# Design review: an antibody Fv against Hydra vulgaris Protein PRY1-like

Target, Protein PRY1-like: MENVLLAHNNKRRMHQDTPDLVWDSKLAAEAKDWAIQIAKAGGLKHSSSSNYGENLYYQWSSAKIDEKNALEKAVESWYSEIKDYNLHTHKSSGTTGHFTQVVWKSSVKLGVGVTSVTQNGGYAVYVVGRYFPPGNYVGEYEKNVKPLK

Starting Fv, numbered sequentially along each chain: VH: DVQLQESGPSLVKPSQTLSLTCSVTGDSITSGVWSWIRKFPGNRLEYMGYVFSNGGTWYNPSLKSRISITRDTSKNQYYLDLNSVTTEDTATYYCANFPFGYWGQGTLVTVSA VL: DIVLTQSPATLSVTPGNSVSLSCRASQSVDSILHWYQQKSHESPRLLIKAANQLYSGIPSRFSGSGSGTDFTLSINSVETEDFGMYFCQQDQGFTTTFGGGTKLEIK

Here is the predicted structure of the unmutated complex.
């Protein structure tokens, strides 16, 4: 779990005036419970709560997946949406909500849950990231998604 | 800089509703998480609840259905209503921005017959 | 609820000496523990966030340490402006609780 916090904070440190997140093991436990639920349902589904931000990640392989590696890949996948986000205008040319939540300045706490299942003739990993305070509020992007250093 | 200012009555009778206003300058209350915190005689602090950027709320379970936190984004104000007060609700009430780097000056509310 | 126990309740110190204030949580709060100072007739002032991160504008004579259940606020060479109440606070999950406070007073 420390590697996924560090992965977030390495990305956040690349942006101006963007503090590190701190780990919250209660958010992480709840994120794991949700990861288990969506794994049983067989697909990505956001929880119904608006009290936190939420990023979801899915990975499938014919070979067993190392969860620590999958957590790092989740953060890379979420952050990679920066390529479709204009840091000056704050306009998006695609889906960028995972990236903006990773770097959301006013989010302070992070909890991440992961579960592994056999699925579709192979191995699947479901990752749920939760952020408090939640990010991605319309009209708040300029304050919370800062330029690169 | 963000500034917060509490306002409201300094005296409320038991069984009535305590109503306070927090006026915010220097930031929009639709940005971040805004809270009410109180300090009892004897220096005990208690958080009361939050209002989130989207208008949702979370309340300390110890206050249950007695508490309501609302806002008026056009005035950049948020509000505390605490129903059915008793003398045990006598405290200094603060508004604060999570993670509580910015606080109002506090307002003493006395609940007395 | 997570109970935060601060000790001592009162600490008398001569300016220039160093002190340590304790906060013990009833269960782990990770590193999500913050320290505040409150002087008479003033609002609380954030000193240390997340156990050991000095808040902007706070003098370097203040420092924090600890994780899990045991936390310490240290003041190196206390100055006369430092007297007042000190509170710890945790905000793991949504529930925020405060310690009962330590009064730092002149000896």
């Amino acid at each position: 779990m420390e590697n996924v916090l560090l992965a977030h904070n390495n990305k956040r440190r690349m942006h101006q005036d963007t503090p590190d997140l701190v780990w919250d093991s209660k958010l992480a436990a709840e994120a794991k419970d949700w990861a288990i639920q969506i794994a049983k349902a067989g697909g990505l589904k956001h929880s119904s709560s608006s009290n936190y931000g939420e990023n979801l990640y899915y990975q499938w392989s014919s070979a067993k997946i190392d969860e620590k590696n999958a957590l790092e890949k989740a953060v890379e996948s979420w952050y990679s949406e920066i390529k479709d986000y204009n840091l000056h205008t704050h306009k998006s040319s695609g889906t960028t909500g995972h990236f903006t939540q990773v770097v959301w300045k006013s989010s302070v706490k992070l909890g991440v849950g992961v579960t592994s299942v056999t699925q579709n003739g192979g191995y699947a990993v479901y990752v749920v990231g939760r952020y408090f305070p939640p990010g991605n509020y319309v009209g708040e992007y300029e304050k919370n998604v800062k330029p690169l250093k | 800089d963000v500034q917060l200012q509490e306002s409201g009555p300094s005296l409320v009778k038991p069984s009535q509703t305590l109503s306070l206003t927090c006026s915010v300058t220097g930031d929009s209350i639709t940005s971040g998480v805004w809270s009410w915190i109180r300090k009892f005689p004897g220096n005990r602090l208690e958080y009361m609840g939050y209002v989130f950027s989207n208008g949702g709320t979370w309340y300390n379970p110890s206050l249950k259905s007695r508490i309501s936190i609302t806002r008026d984004t056009s005035k950049n104000q948020y509000y505390l209503d605490l129903n059915s007060v008793t003398t045990e609700d006598t405290a200094t009430y603060y508004c604060a921005n999570f993670p509580f780097g910015y606080w109002g000056q506090g307002t003493l509310v006395t609940v007395s017959a | 609820d997570i109970v935060l126990t601060q000790s001592p309740a009162t600490l008398s110190v001569t300016p220039g000496n160093s002190v340590s204030l304790s906060c013990r949580a009833s269960q782990s709060v990770d590193s999500i523990l913050h320290w505040y100072q409150q002087k008479s007739h003033e609002s609380p002032r954030l000193l240390i966030k997340a156990a050991n991160q000095l808040y902007s504008g706070i003098p370097s004579r203040f420092s924090g340490s600890g994780s899990g259940t045991d936390f310490t606020l240290s003041i190196n060479s206390v100055e006369t402006e430092d007297f007042g109440m000190y509170f710890c606070q945790q905000d793991q999950g949504f529930t925020t609780t405060f310690g009962g406070g330590t009064k730092l007073e002149i000896k």

All structures and binding effects described here come from computation rather than measurement.

## Round 1

The replacement is light p.Gly93Pro, at a glycine whose backbone hydrogen-bonds to target Asp24 and Lys109. With it, the binder is predicted to bind more loosely than the starting design, which remains the template for further replacements. The variant has no reliable pose. Proline's ring may crowd the site or restrict the loop.

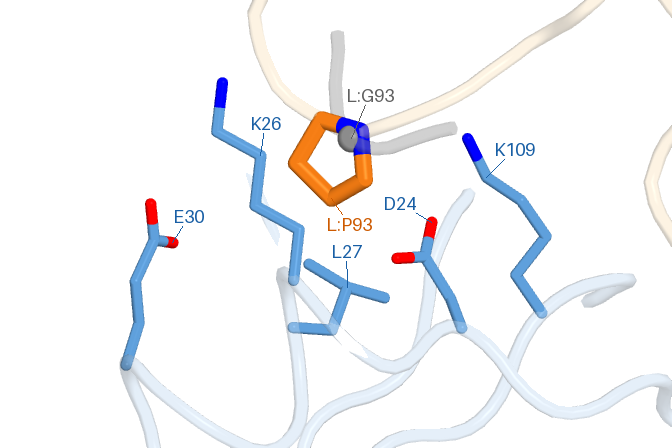
Light p.Gly93Pro, laid onto the template pose near target Asp24 and Lys109, with the old residue gray, the new one orange and the target blue. The close-ups each come from a single predicted structure, whose polar contacts are dashed; a bond that most other predictions lack is treated as absent in the text.

## Round 2

Light p.Gly93Ala adds a methyl group at the same contact with target Asp24 and Lys109. The binder bearing it is predicted to engage the target less tightly than the template, which stays. No dependable pose emerges. Since even alanine is disfavored, the position probably needs glycine's small size or backbone freedom.

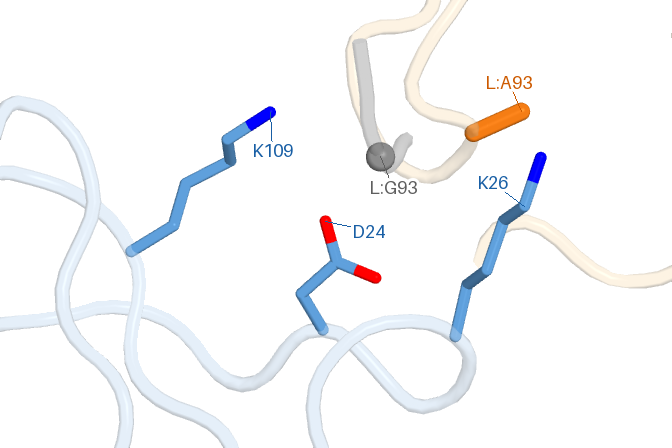
Light p.Gly93Ala, overlaid on the template pose beside target Asp24, Lys26 and Lys109.

## Round 3

Heavy p.Ser28Asp and p.Thr57Leu accompany light p.Phe94His. The serine has no lasting contact, the threonine grazes target Asn51, and the phenylalanine rests against target Asn51, Tyr52 and Phe132. This variant is a weaker predicted binder and is dropped. Its placement is uncertain. Polar histidine may suit the aromatic patch poorly, but its effect is not isolated.

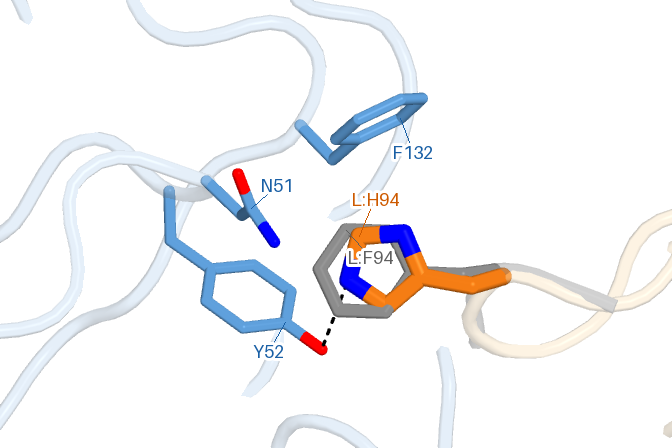
Light p.Phe94His with target Asn51, Tyr52 and Phe132.

## Round 4

Heavy p.Asp27Ile and p.Ser53Ala join light p.Gly93Glu. The aspartate forms a salt bridge with target Lys143, the serine meets target Tyr137, and the glycine bonds to target Asp24 and Lys109. Introduced into the template, they produce a predicted loss in binding and are discarded. No convincing pose results. Losing the glycine could suffice, though removing the bridging charge may also matter.

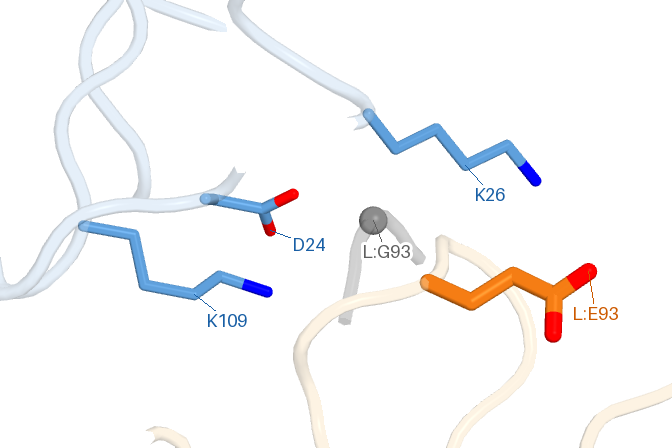
Light p.Gly93Glu, laid onto the template pose near target Asp24, Lys26 and Lys109.

## Round 5

Light p.Asp30Gly is paired with light p.Gly93Ala. The aspartate hydrogen-bonds to target Ser25 but lies near the like-charged target Asp24, one of the glycine's partners. For this pair, the prediction is looser binding, so the template stands. The pose is unresolved, and any relief of charge repulsion apparently fails to offset the alanine and the loss of aspartate's hydrogen bonds.

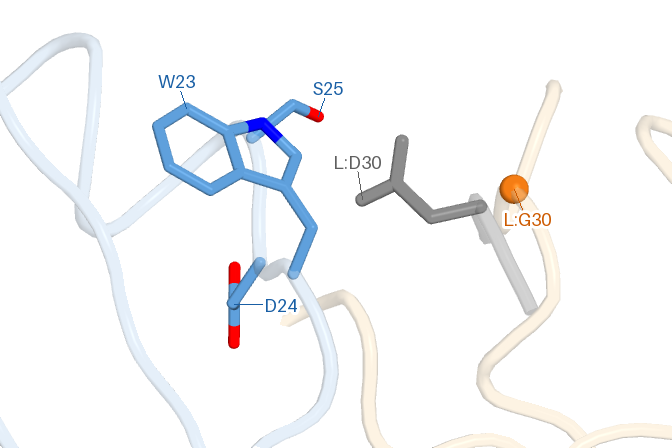
Light p.Asp30Gly, overlaid on the template pose beside target Trp23, Asp24 and Ser25.

## Round 6

Heavy p.Phe52Leu replaces a CDR-H2 ring lying against target Asn51 and Phe132. The binder bearing it is predicted to engage the target more tightly and becomes the template.

Leucine keeps both contacts and adds target Pro134. Elsewhere, heavy Ser31 gains target Tyr137, heavy Val33 gains target Phe132, and heavy Tyr50 hydrogen-bonds to target Asn51. Heavy Ser53 and Phe98 lose target Tyr137 and Phe132, respectively. The smaller hydrophobic side chain may let the neighboring loops settle into a better fit.

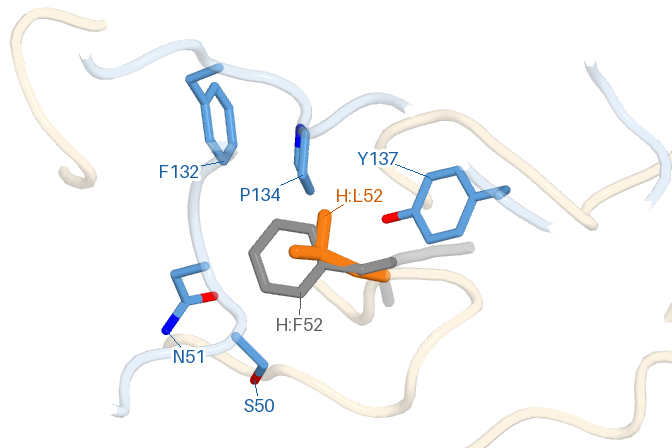
Heavy p.Phe52Leu among target Asn51, Phe132 and Pro134.

## Round 7

Light p.Asp91Trp, p.Gln92Asp and p.Gly93Tyr alter consecutive CDR-L3 residues. The aspartate's backbone bonds to target Lys109, the glutamine contacts target Ser25 and Lys26, and the glycine bonds to target Asp24 and Lys109. As a variant of the template, this is a far weaker predicted binder and is set aside. It cannot be placed reliably. Two bulky rings plausibly obstruct the loop's close approach.

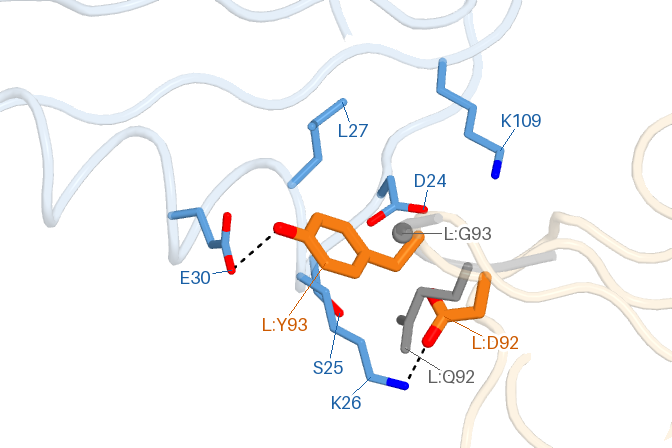
Light p.Gly93Tyr and p.Gln92Asp near target Asp24, Ser25, Lys26 and Lys109.

## Round 8

Heavy p.Leu52Ile and p.Phe100Leu come with light p.Asp30Met. The old leucine touches target Asn51, Phe132 and Pro134, the phenylalanine touches target Val108, and the aspartate bonds to target Ser25 beside target Asp24. Together they produce a large loss in predicted binding, leaving the template unchanged. Without a trustworthy pose, altered hydrophobic fit and lost hydrogen bonds are only candidate explanations.

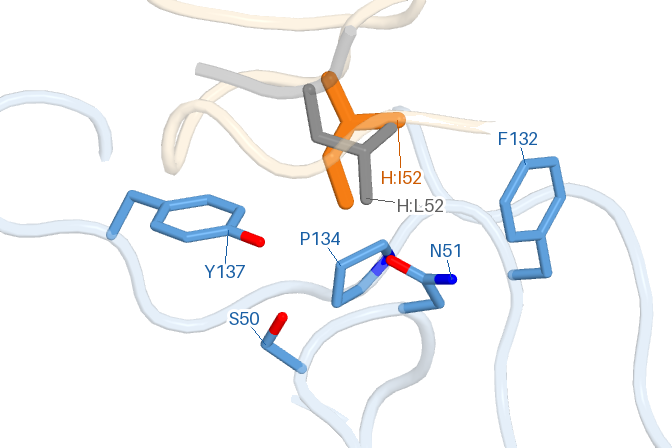
Heavy p.Leu52Ile with target Asn51, Phe132 and Pro134.

## Round 9

Light p.Asp30Asn and p.Gly93His change two neighbors of target Asp24 that also bond to target Ser25 and Lys109, respectively. With these replacements, the binder is expected to bind far more loosely, and neither is kept. No clear pose emerges. The missing glycine is the likeliest cause, so the value of neutralizing light Asp30 remains unknown.

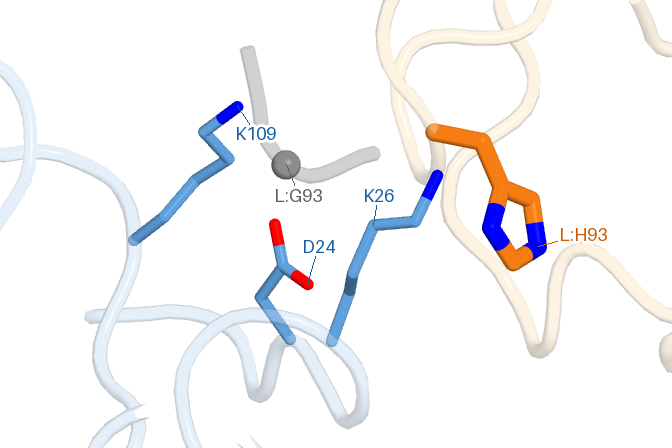
Light p.Gly93His, laid onto the template pose beside target Asp24, Lys26 and Lys109.

## Round 10

Heavy p.Asp27Trp and p.Leu52Phe accompany light p.Phe94Leu. Heavy Asp27 pairs with target Lys143, heavy Leu52 meets target Asn51, Phe132 and Pro134, and light Phe94 lies against target Leu27, Asn51, Tyr52 and Phe132. The binder bearing all three is predicted to engage far less tightly than the template, which is retained. The pose is uncertain. Undoing round 6 probably contributes, perhaps alongside losing the salt bridge and the light-chain ring.

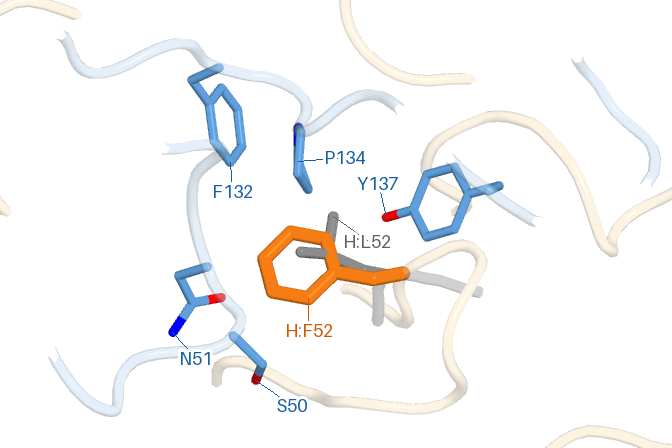
Heavy p.Leu52Phe, overlaid on the template pose near target Asn51, Phe132 and Pro134.

## Round 11

Heavy p.Tyr50Phe removes a hydroxyl in CDR-H2, and heavy p.Phe98Tyr adds one in CDR-H3. Heavy Tyr50 hydrogen-bonds to target Asn51 and touches target Phe132, while heavy Phe98 has no persistent contact in this template. The variant is a far stronger predicted binder and becomes the template.

Heavy Phe50 packs against target Asn51 and Phe132, and heavy Tyr98 against target Val108, Phe132 and Pro133. New hydrogen bonds link heavy Ser31 to target Glu140 and the heavy Thr57 backbone to target Asn51, and light Asp91 gains a salt bridge with target Lys109. Heavy Leu52 and Asn54 lose contacts with target Phe132 and Ser50, respectively. Fuller coverage of the hydrophobic patch may explain the gain, though neither replacement can be credited alone.

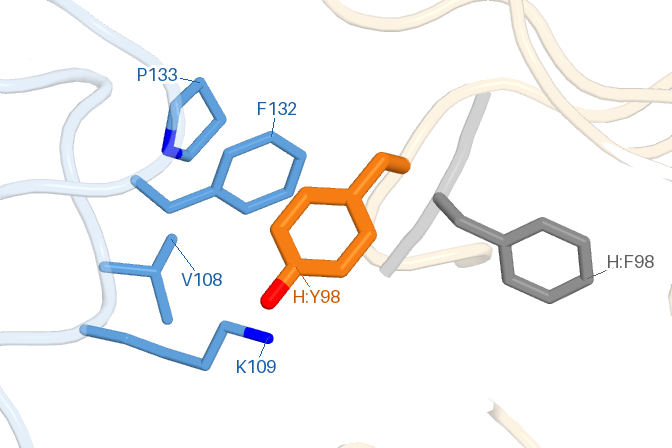
Heavy p.Phe98Tyr with target Val108, Lys109, Phe132 and Pro133.

## Round 12

Light p.Gln92Leu replaces a glutamine that hydrogen-bonds to target Ser25 and touches target Lys26, while light p.Phe94Met replaces the ring against target Asn51 and Phe132. Introduced into the template, they produce essentially no net change in predicted binding and are not adopted. Leucine contacts target Asp24 and Lys26, and methionine reaches target Asn51, Tyr52 and Phe132. New packing may balance the lost hydrogen bond.

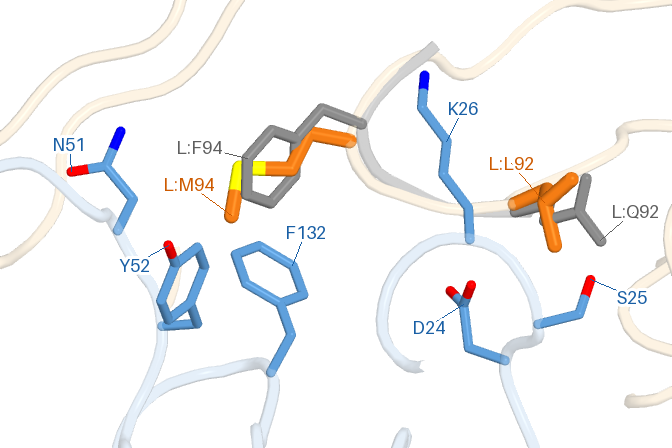
Light p.Gln92Leu and p.Phe94Met with target Asp24, Lys26, Asn51, Tyr52 and Phe132.

## Round 13

Heavy p.Gly56Asn adds a side chain where CDR-H2 only brushes target Ser50 and Asn51. With it, the binder is predicted to bind much like the template, which stays. Light Phe94 picks up target Tyr52, but the asparagine's contacts remain marginal, suggesting a peripheral position.

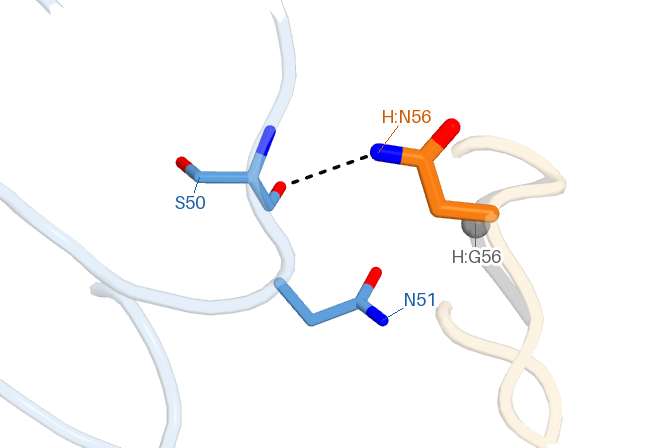
Heavy p.Gly56Asn beside target Ser50 and Asn51.

## Round 14

Heavy p.Ser31Asn and p.Phe50Thr join light p.Gly93Thr. The serine contacts target Tyr137 and Glu140, the phenylalanine target Asn51 and Phe132, and the glycine target Asp24 and Lys109. The binder bearing them is predicted to engage far less tightly and is dropped. It has no credible pose. Losing the glycine probably hurts, and removing the ring may compound that.

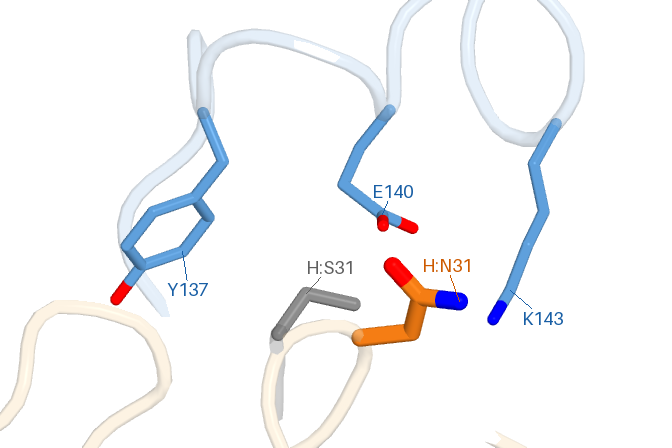
Heavy p.Ser31Asn, laid onto the template pose near target Tyr137, Glu140 and Lys143.

## Round 15

Heavy p.Trp58Ile comes with light p.Ala50Asn and p.Gln92Leu. The tryptophan skims target Asn51, the alanine scarcely reaches target Val22, and the glutamine contacts target Ser25 and Lys26. This variant is a stronger predicted binder and becomes the template.

Isoleucine packs against target Asn51 and Phe132, asparagine against target Val22, and leucine against target Asp24 and Lys26. Heavy Leu52, heavy Ser53 and light Ile32 gain target Phe132, Tyr137 and Val22, respectively. Heavy Thr30 and Ser31 each lose an interaction with target Glu140, and heavy Val33 loses target Phe132. Firmer packing at two marginal positions may be responsible, but no replacement is isolated.

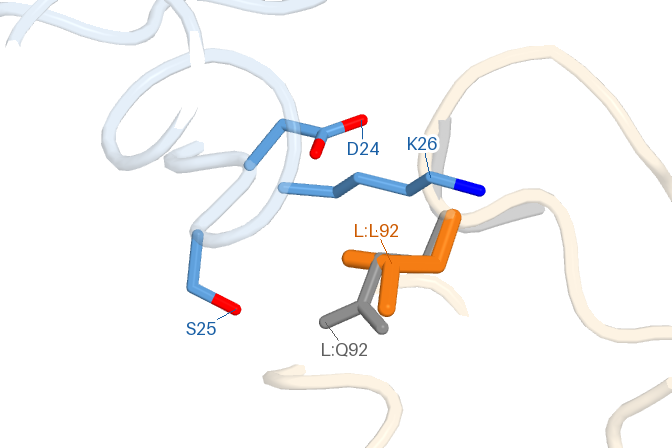
Light p.Gln92Leu with target Asp24, Ser25 and Lys26.

## The resulting design

The best design carries heavy p.Tyr50Phe, p.Phe52Leu, p.Trp58Ile and p.Phe98Tyr with light p.Ala50Asn and p.Gln92Leu. It has a confidently modelled interface and is predicted to bind far better than the start.

Its sequence: VH: DVQLQESGPSLVKPSQTLSLTCSVTGDSITSGVWSWIRKFPGNRLEYMGFVLSNGGTIYNPSLKSRISITRDTSKNQYYLDLNSVTTEDTATYYCANYPFGYWGQGTLVTVSA VL: DIVLTQSPATLSVTPGNSVSLSCRASQSVDSILHWYQQKSHESPRLLIKNANQLYSGIPSRFSGSGSGTDFTLSINSVETEDFGMYFCQQDLGFTTTFGGGTKLEIK

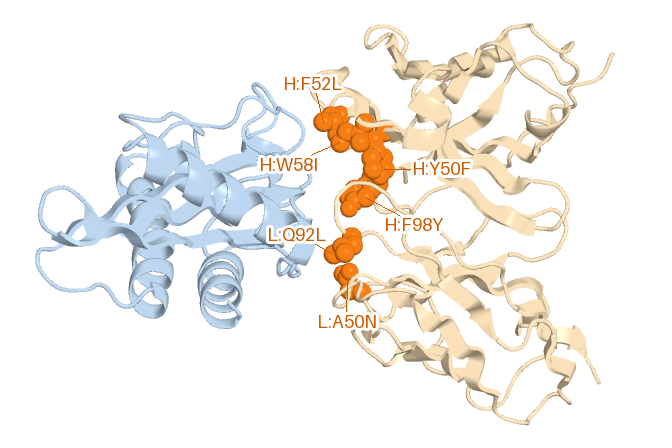
The whole final complex, with the target pale blue, the binder pale orange and side chains that differ from the start as orange spheres.

## What this target wants from a binder

The predictions favor hydrophobic packing around target Phe132 and its neighbors Asn51 and Pro133, supplied by aromatic heavy Phe50, heavy Tyr98 and light Phe94 and aliphatic heavy Leu52 and Ile58. Only heavy Leu52 shows its benefit in isolation, and methionine appears tolerable at light position 94.

They also favor a close backbone approach to target Asp24 and Lys109 through light Gly93. Acidic heavy Asp27 and light Asp91 pair with target Lys143 and Lys109, respectively. Polar groups add hydrogen bonds: heavy Ser31 to target Glu140 and Lys143, heavy Tyr98 to target Lys109, and light Asp30 to target Ser25.

Above all, avoid replacing light Gly93, since every variant lacking it has weaker predicted binding. Be cautious about removing heavy Asp27 or light Asp30, or putting polar residues at heavy position 50 or light position 94, although that evidence comes only from combined replacements.